# Mutating a minibinder against Ribonuclease H

Target, Ribonuclease H: MSDSVEIYTDGACKGNPGPGGWGVLMVFKGVEKELWGGERETTNNRMELMAAIEGLKALKRECEVVLTTDSQYVMKGINEWMVNWKKRGWKTAAKEPVKNADLWMALDEQVNRHKVTWKWVRGHIGHPGNERADQLANRGVDEVRAQR

Starting minibinder: MKLKEAKKEGKKLALKYIKEAIKKGKPPDLDAFEEKLARLISADFSEELTMDDILEVFDYREKEFKKIVKKLSQ

Modelled complex:
């Protein structure tokens, strides 16, 4: 039995750029909460970041969180890139603005509010939480496409 | 508003569960109670509660569960 909140995230996008969605499944002691949203003109990487941000942001109190994503982009940012980006004021070594810096900064803020353990899973291999988050992301896509 | 209702129903569930366990001569089990609480919350309250609210219900009930057990145990 764990006292942590499990968060499963996924992003989806039809085109690059194009209509996108993000999905979040939150689980605590078997109780589930679903979150989702969408944007008309975005990218998959932005939706993957949004899912993580919105999942953590939904928790107003400090929590222990196990956050699962299938995004290697998110994992590389968390594990490898952000330490140097933060030292350089969110610029690359070439002093160019970091791509998606707005969302990386928002994610950093949320990560610092919680005790987050990150887990990566390979997408499309039957992880139930990841599949639920994927369904919610696609729901977000469908909803923004219906807004004519 | 729904958080107060969830706490009230959770307390009723805890009292019922603990009294039944003691009557049967079995020590009340927090994990078993929390499974029942999760089912109650999922069935009746999850649509209207945030995850913060749900966390608060479980925090509140863990503390109350231990107090009730101490009061009712021999």
């Amino acid at each position: 039995m764990s006292d942590s909140v499990e968060i499963y995230t996924d992003g989806a996008c039809k085109g690059n750029p194009g209509p996108g969605g993000w999905g979040v499944l939150m689980v605590f002691k078997g109780v589930e909460k679903e979150l989702w949203g969408g944007e008309r003109e975005t990218t998959n990487n932005r939706m993957e970041l949004m899912a993580a941000i919105e999942g953590l942001k939904a928790l107003k109190r400090e929590c222990e969180v196990v956050l699962t994503t299938d995004s290697q982009y998110v994992m590389k940012g968390i594990n490898e890139w952000m330490v140097n980006w933060k030292k350089r004021g969110w610029k690359t070594a070439a002093k160019e603005p970091v791509k998606n810096a707005d969302l990386w900064m928002a994610l950093d803020e949320q990560v610092n509010r919680h005790k987050v353990t990150w887990k990566w899973v390979r997408g499309h291999i039957g992880h139930p939480g990841n599949e639920r988050a994927d369904q919610l992301a696609n729901r977000g896509v469908d909803e923004v496409r219906a807004q004519r | 508003m729904k958080l107060k209702e969830a706490k009230k129903e959770g307390k009723k569930l805890a009292l019922k569960y603990i009294k039944e366990a003691i009557k049967k001569g079995k020590p009340p089990d927090l994990d078993a109670f929390e499974e029942k609480l999760a089912r109650l919350i999922s069935a009746d309250f999850s649509e209207e509660l945030t995850m913060d609210d749900i966390l608060e219900v479980f925090d509140y009930r863990e503390k109350e569960f231990k107090k009730i057990v101490k009061k009712l145990s021999q």

All structures and binding outcomes described here were predicted by computation, and none was measured in an assay.

## Candidate 1: S46M+I54W

Predicted binding to the target after S46M+I54W was greatly reduced. In the starting binder, S46 on helix 2 made a backbone hydrogen bond to target K33, and I54 on helix 3 rested against target V31 and K33. The mutant could not be placed reliably on the target. Tryptophan may have been too bulky for the space I54 filled, but the two mutations were not separated. The starting design was kept.

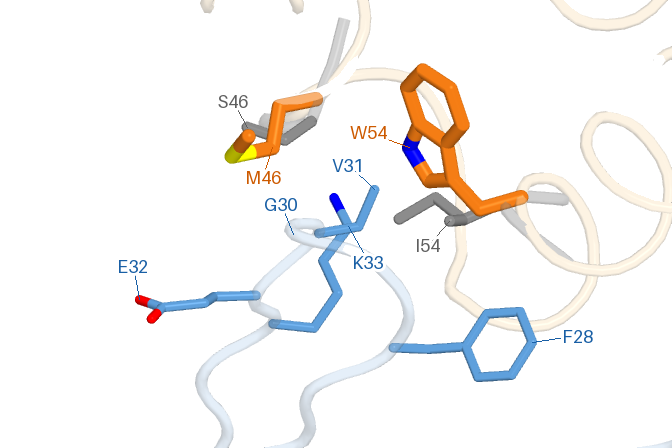
S46M+I54W beside target F28, V31 and K33, with old side chains in gray, new ones in orange and target residues in blue. Dashes in these pictures mark polar contacts in a single prediction; the text goes by what most predictions agree on, which may be fewer bonds.

## Candidate 2: E47Y+L55A

The computed verdict on E47Y+L55A was essentially unchanged binding. Binder position 47 only grazed target K33 with either side chain. On helix 3, L55 had lain against target V5, F28 and R61, whereas alanine reached only F28, and binder D59 lost its salt bridge to target R61. New contacts may have compensated: binder T50 met target K60, binder M51 met target V5, and binder D52 made a backbone hydrogen bond to target R61. Neither mutation was retained.

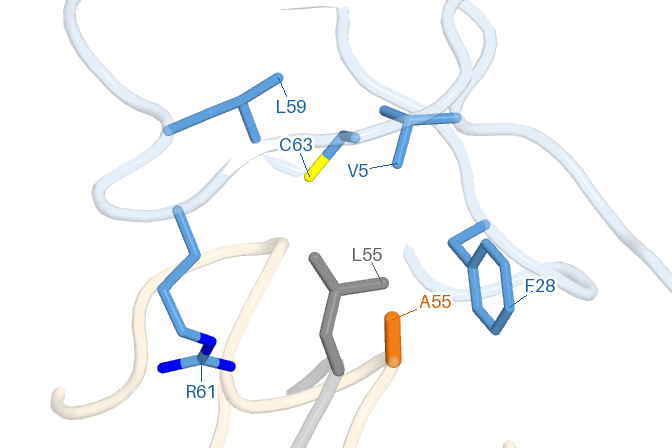
L55A with target V5, F28, L59, R61 and C63.

## Candidate 3: S42T+D52N+E62K

In the S42T+D52N+E62K variant, the binder's modelled hold on the target was stronger. On helix 3, D52 had leaned on target L59 and K60 and hydrogen-bonded to the K60 backbone. N52 gave up the L59 contact but bonded to the backbones of both target A58 and K60, plausibly because an amide can donate hydrogen bonds that a carboxylate cannot.

Binder K62 formed a salt bridge with target D3, where E62 had had no stable partner. Position 42 still only brushed target G30 and V31, and binder L55 lost its contact with target R61. No single mutation could be credited, and all three were carried forward.

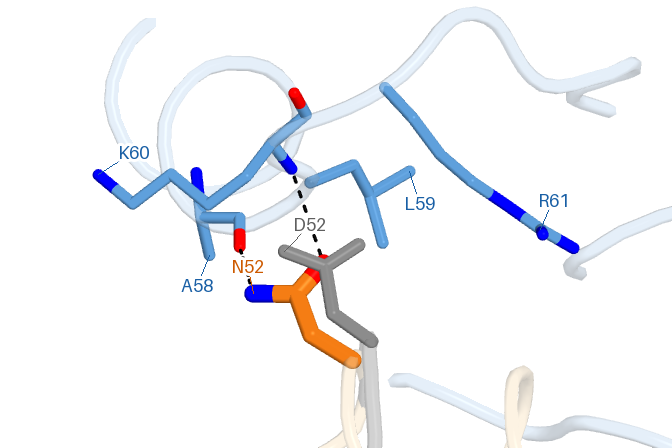
D52N with target A58, L59, K60 and R61.

## Candidate 4: I41F+M51Y+L55W

I41F+M51Y+L55W gave what was predicted to be a far poorer binder than the best design so far. Binder I41 had touched target V31, binder M51 had nestled among target M26, V27, F28, K33 and L59, and binder L55 had covered target V5 and F28. With three aromatic replacements, no trustworthy arrangement of the complex emerged. Together the rings probably overfilled this largely hydrophobic surface, and they were discarded.

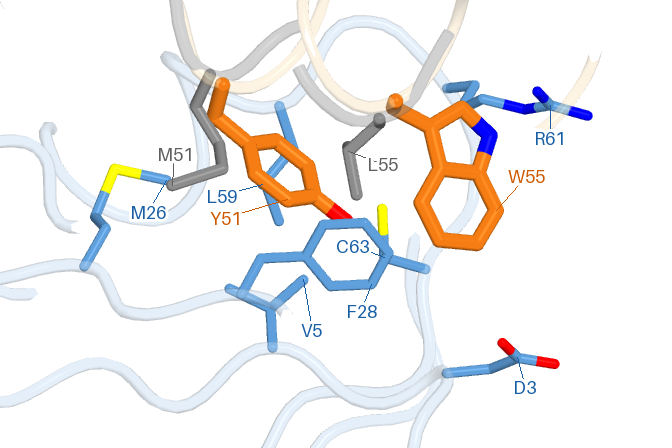
M51Y+L55W with target residues including V5, M26, F28 and L59.

## Candidate 5: S46L+T50D

After S46L+T50D, the binder was expected to hold the target more tightly than the best design so far did. L46 preserved the backbone hydrogen bond to target K33 and added packing against that residue, whose long aliphatic stem suits a leucine. In the binder's loop, T50 had made no lasting contact, and D50 only skimmed target K33. Either the added packing or a negative charge near the lysine could have helped. Both mutations were kept.

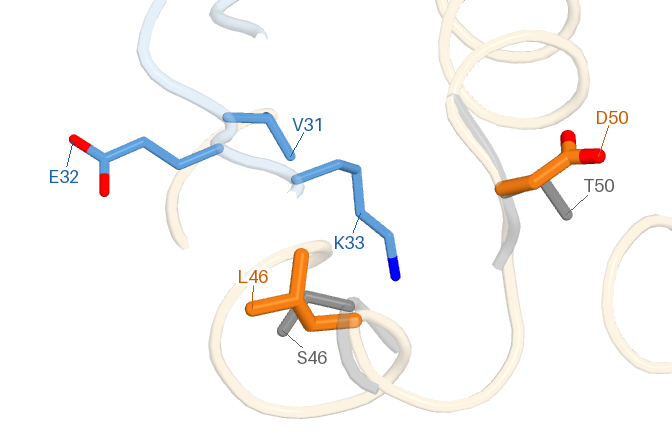
S46L+T50D with target V31, E32 and K33.

## Candidate 6: K8R+D59E

Modelled binding after K8R+D59E was about the same as for the best design so far. Position 8 on helix 1 did not engage the target with either residue. Binder E59 kept the salt bridge that D59 had made with target R61, suggesting that the longer acid could serve too. The bridge from binder K62 to target D3 disappeared without evident cost. The pair was not adopted.

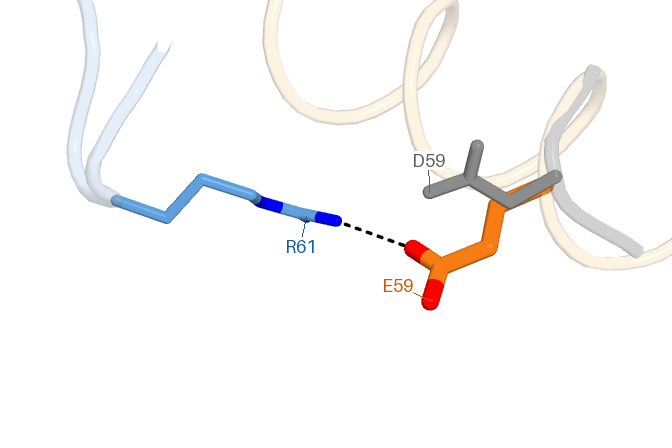
D59E with target R61.

## Candidate 7: I41L+L49Y

The predicted verdict on I41L+L49Y was sharply reduced binding. On helix 2, I41 had sat against target V31, which L41 hardly reached. In the binder's loop, Y49 retained the backbone hydrogen bond that L49 made to target K33. The branching of isoleucine may fit V31 better, but this small contact change did not fully explain so large a drop, and the tyrosine could not be ruled out. Both mutations were dropped.

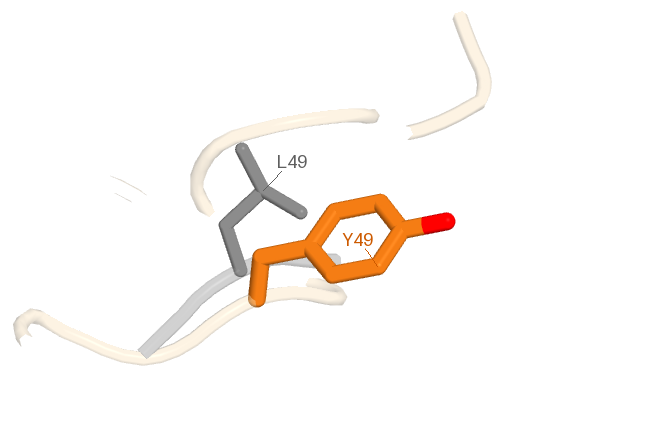
L49Y, with no target residue near enough to be drawn.

## Candidate 8: K4E+R61G

In the K4E+R61G variant, the binder's computed hold on the target was stronger. Neither binder position 4 on helix 1 nor the binder's own position 61 on helix 3 made steady contact before or after. Elsewhere, binder L55 regained its packing against target R61. Both mutations made the binder less positive, which might suit a site lined with lysines and an arginine, although no direct contact explained the gain. This became the best design so far.

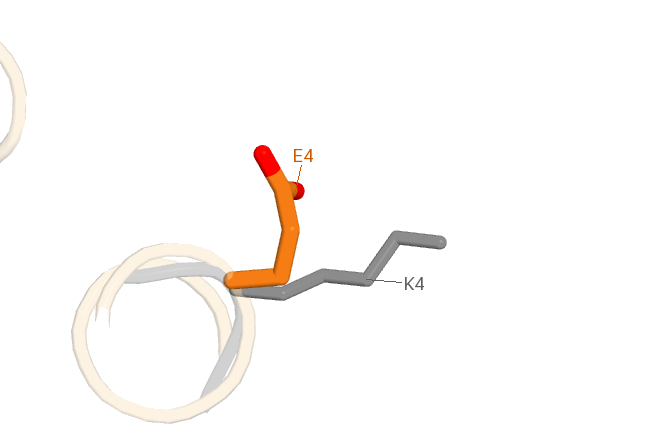
K4E, with no target residue close enough to appear.

## Candidate 9: E56D+D59E+K67R

E56D+D59E+K67R left the binder on par with the best design so far in predicted binding. On helix 3, D56 formed a salt bridge to target R61 that E56 had not, while E59 maintained the existing one. Binder position 67 stayed out of the interface. A second acid on the same arginine appeared to add little, and the mutations were set aside.

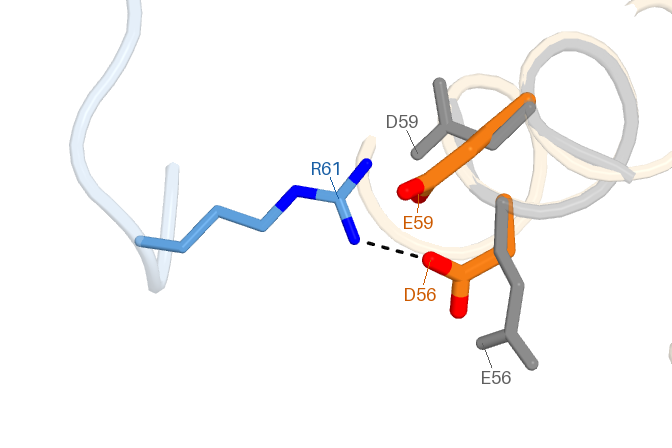
E56D+D59E with target R61.

## Candidate 10: K26I+E56D

After K26I+E56D, the binder was modelled to hold on about as tightly as the best design so far. Binder loop position 26 had no stable target contact as lysine or isoleucine. Binder D56 again bridged to target R61, this time with D59 in place. Exposed salt bridges often barely repay the cost of displacing water, which may be why this one brought no gain. Neither mutation was kept.

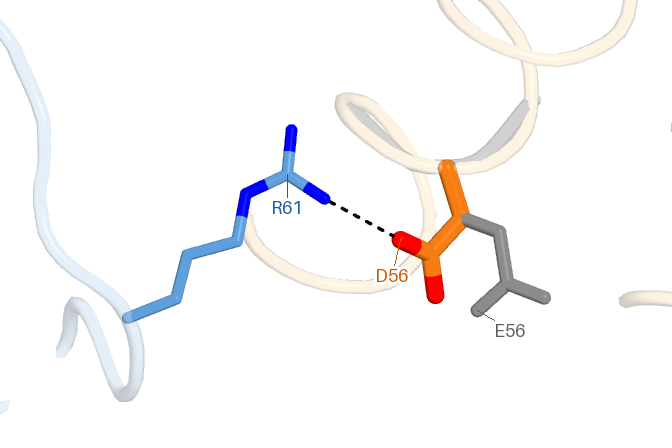
E56D with target R61.

## Candidate 11: N52W+I54L+L55D

Computed binding after N52W+I54L+L55D was much reduced. Binder W52 lay across target L59, K60 and R61 but lacked the asparagine's hydrogen bonds to the target backbone. Binder L54 touched target F28 and V31 instead of V31 and K33. Binder D55 stayed on target F28 but traded V5 and R61 for M1.

Binder M51 picked up target V5, while binder D59 lost its bridge to target R61. Lost polar bonds and a charge placed against a phenyl ring were both plausible causes. The candidate was rejected.

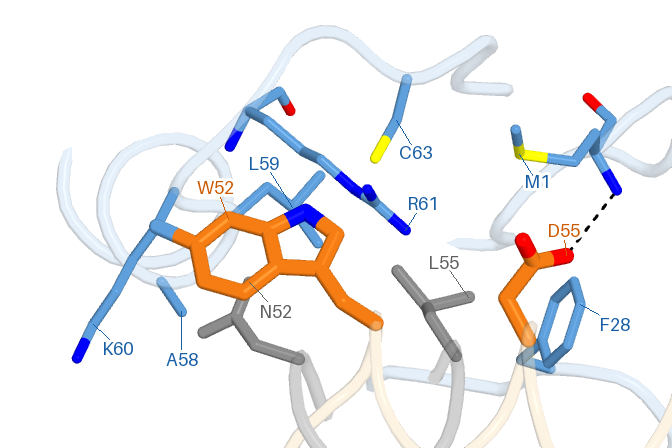
N52W+L55D with target residues including M1, F28, L59, K60 and R61.

## Candidate 12: A38G+D59E+G61A

The modelled verdict on A38G+D59E+G61A was no real change in binding. On helix 2, position 38 made only glancing contact with target K29 and V31, with or without its methyl group. Binder E59 preserved the salt bridge to target R61, and binder A61, like the glycine, had no steady partner. Packing of binder L46 on target K33 and of binder L55 on target R61 lapsed, so neither contact seemed essential. Nothing was carried forward.

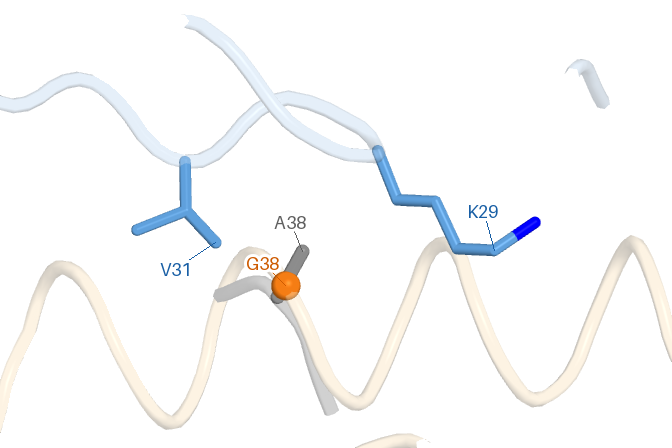
A38G with target K29 and V31.

## Candidate 13: I22L+A38G+D59E

In the I22L+A38G+D59E variant, the predicted hold on the target was about the same. Position 22 on helix 1 remained outside the interface, and G38, like A38, just brushed target K29 and V31. This time binder E59 merely grazed target R61, and binder L55 also slipped off that arginine. The salt bridge therefore looked dispensable here. The best design so far stayed as it was.

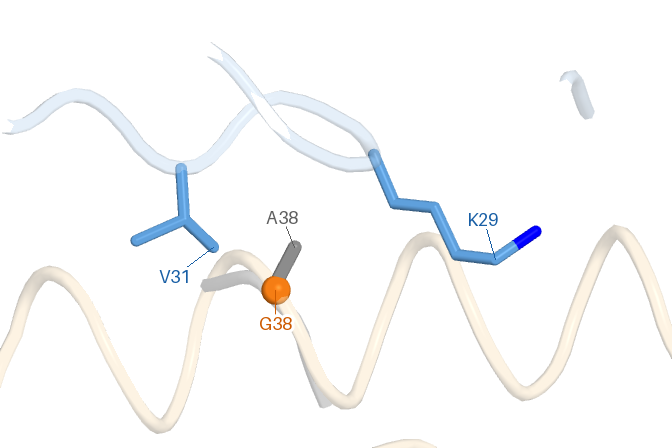
A38G beside target K29 and V31.

## Candidate 14: I22L+A38G

I22L+A38G produced a binder expected to match the best design so far. Binder L22 again found no target partner, and G38 stayed at the fringe of target K29 and V31. With binder D59 left alone, the contacts to target R61 survived, which tied their loss in the previous candidate to D59E. Having them made no clear difference, and these mutations were not adopted either.

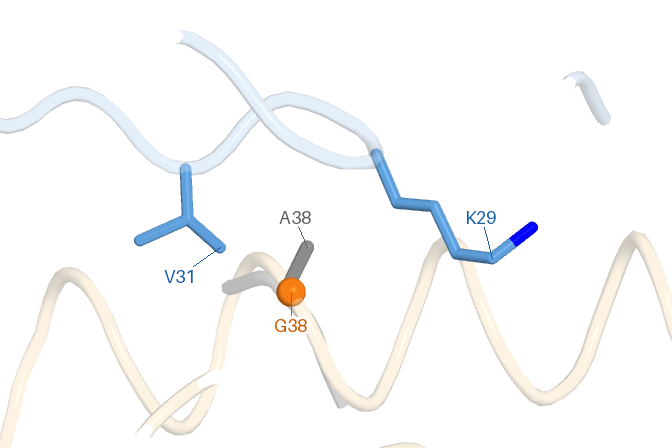
A38G shown with target residues K29 and V31.

## Candidate 15: M51I+L55D

After M51I+L55D, the binder was predicted to hold the target far more loosely than the best design so far did. The shorter, branched I51 kept most of the methionine's neighbors but lost target V27. Binder D55 left target V5, met target M1 and F28, and formed a salt bridge with target R61.

Binder D50 gained a bridge to target K60 and binder N52 reached target R61, but binder E34 lost both its packing and its bridge with target K29, and binder L46 stopped packing against target K33. The new charge pairs apparently could not offset a poorer fit around target F28. Both mutations were discarded.

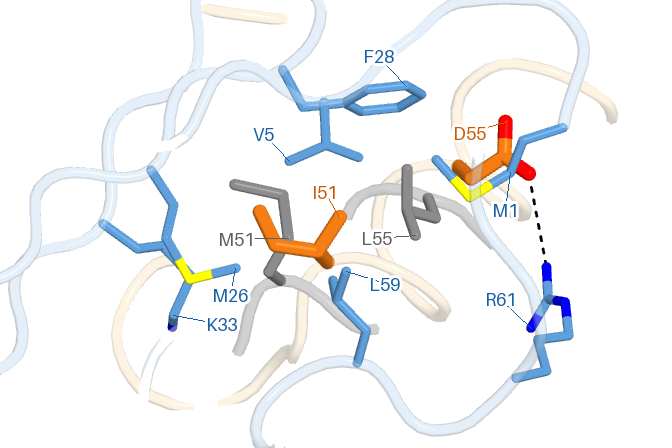
M51I+L55D with target residues including M26, F28, K33, L59 and R61.

## Candidate 16: E34I+L55G+F58I

Expected binding after E34I+L55G+F58I was severely reduced. On helix 2, E34 had paired with target K29. On helix 3, L55 had covered target V5, F28 and R61, and F58 had lain against target F28, K29 and V31. No dependable bound structure was obtained for the mutant. It removed a charge partner and much hydrophobic surface, and glycine may also have loosened the helix, so the cause could not be narrowed down. It was not kept.

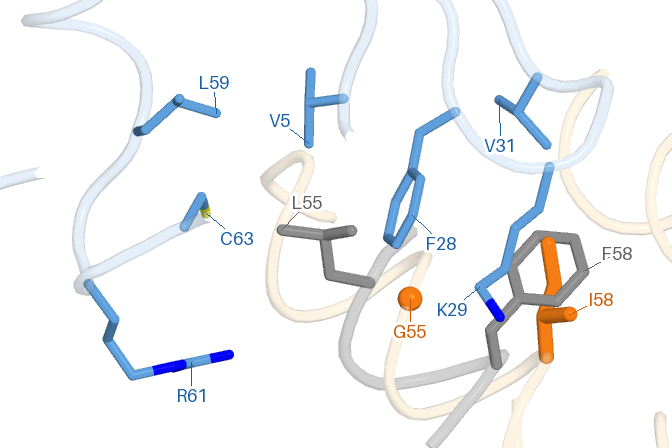
L55G+F58I with target residues including V5, F28, K29, V31 and R61.

## Candidate 17: M51F+F58I

The computed verdict on M51F+F58I was much weaker binding. Binder F51 touched everything the methionine had, plus target V5, while binder I58 kept target F28 and K29 but lost V31. Binder L46 and I54 both ceased packing against target K33. A rigid ring at 51 may have displaced its neighbors, or the smaller residue at 58 may have left V31 poorly covered. The pair was dropped.

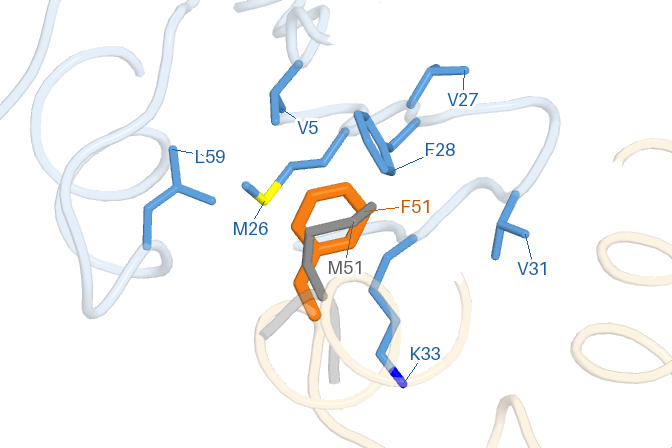
M51F with target V5, M26, V27, F28, V31, K33 and L59.

## The final design

The best design overall was candidate 8, which carried K4E+S42T+S46L+T50D+D52N+R61G+E62K relative to the start. It was predicted to bind far better than the starting minibinder, with a confidently modelled interface.

Final sequence: MKLEEAKKEGKKLALKYIKEAIKKGKPPDLDAFEEKLARLITADFLEELDMNDILEVFDYGKKEFKKIVKKLSQ

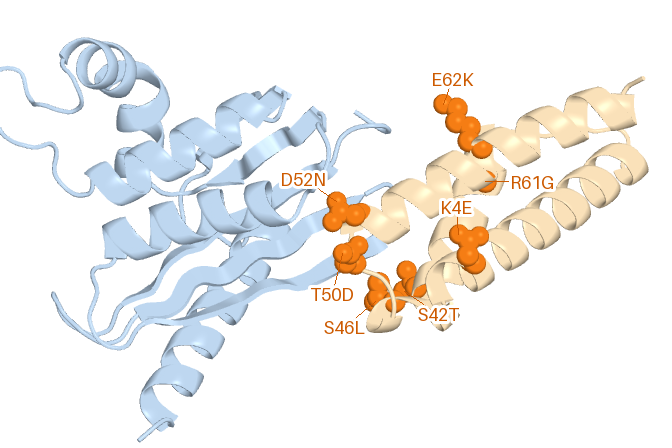
The whole final complex, with the target in pale blue, the binder in pale orange and side chains that differ from the start as orange spheres.

## What the target wants from a binder

The predictions favored a closely fitted hydrophobic face over the target strands bearing V5, M26, V27, F28, V31 and K33. The binder supplied a flexible methionine at 51, isoleucines at 41 and 54, leucine at 55 and an aromatic ring at 58. Alanine was tolerated at 55 in one candidate.

Around that core, the favored design made backbone hydrogen bonds from binder 46 and 49 to target K33, with leucine at 46 adding packing. An asparagine at binder 52 bonded to the backbone of target A58 and K60, and acids at binder 34 and 59 faced target K29 and R61. Either acid served at 59, and a further bridge to target R61 brought no predicted gain. A less positive binder surface may also have helped.

The predictions disfavored combinations that put larger aromatics into the core, placed aspartate at binder 55 beside target F28, or replaced binder M51 or F58, as well as I41L+L49Y. Because every candidate changed several residues, these preferences were better supported for the combinations than for any single mutation.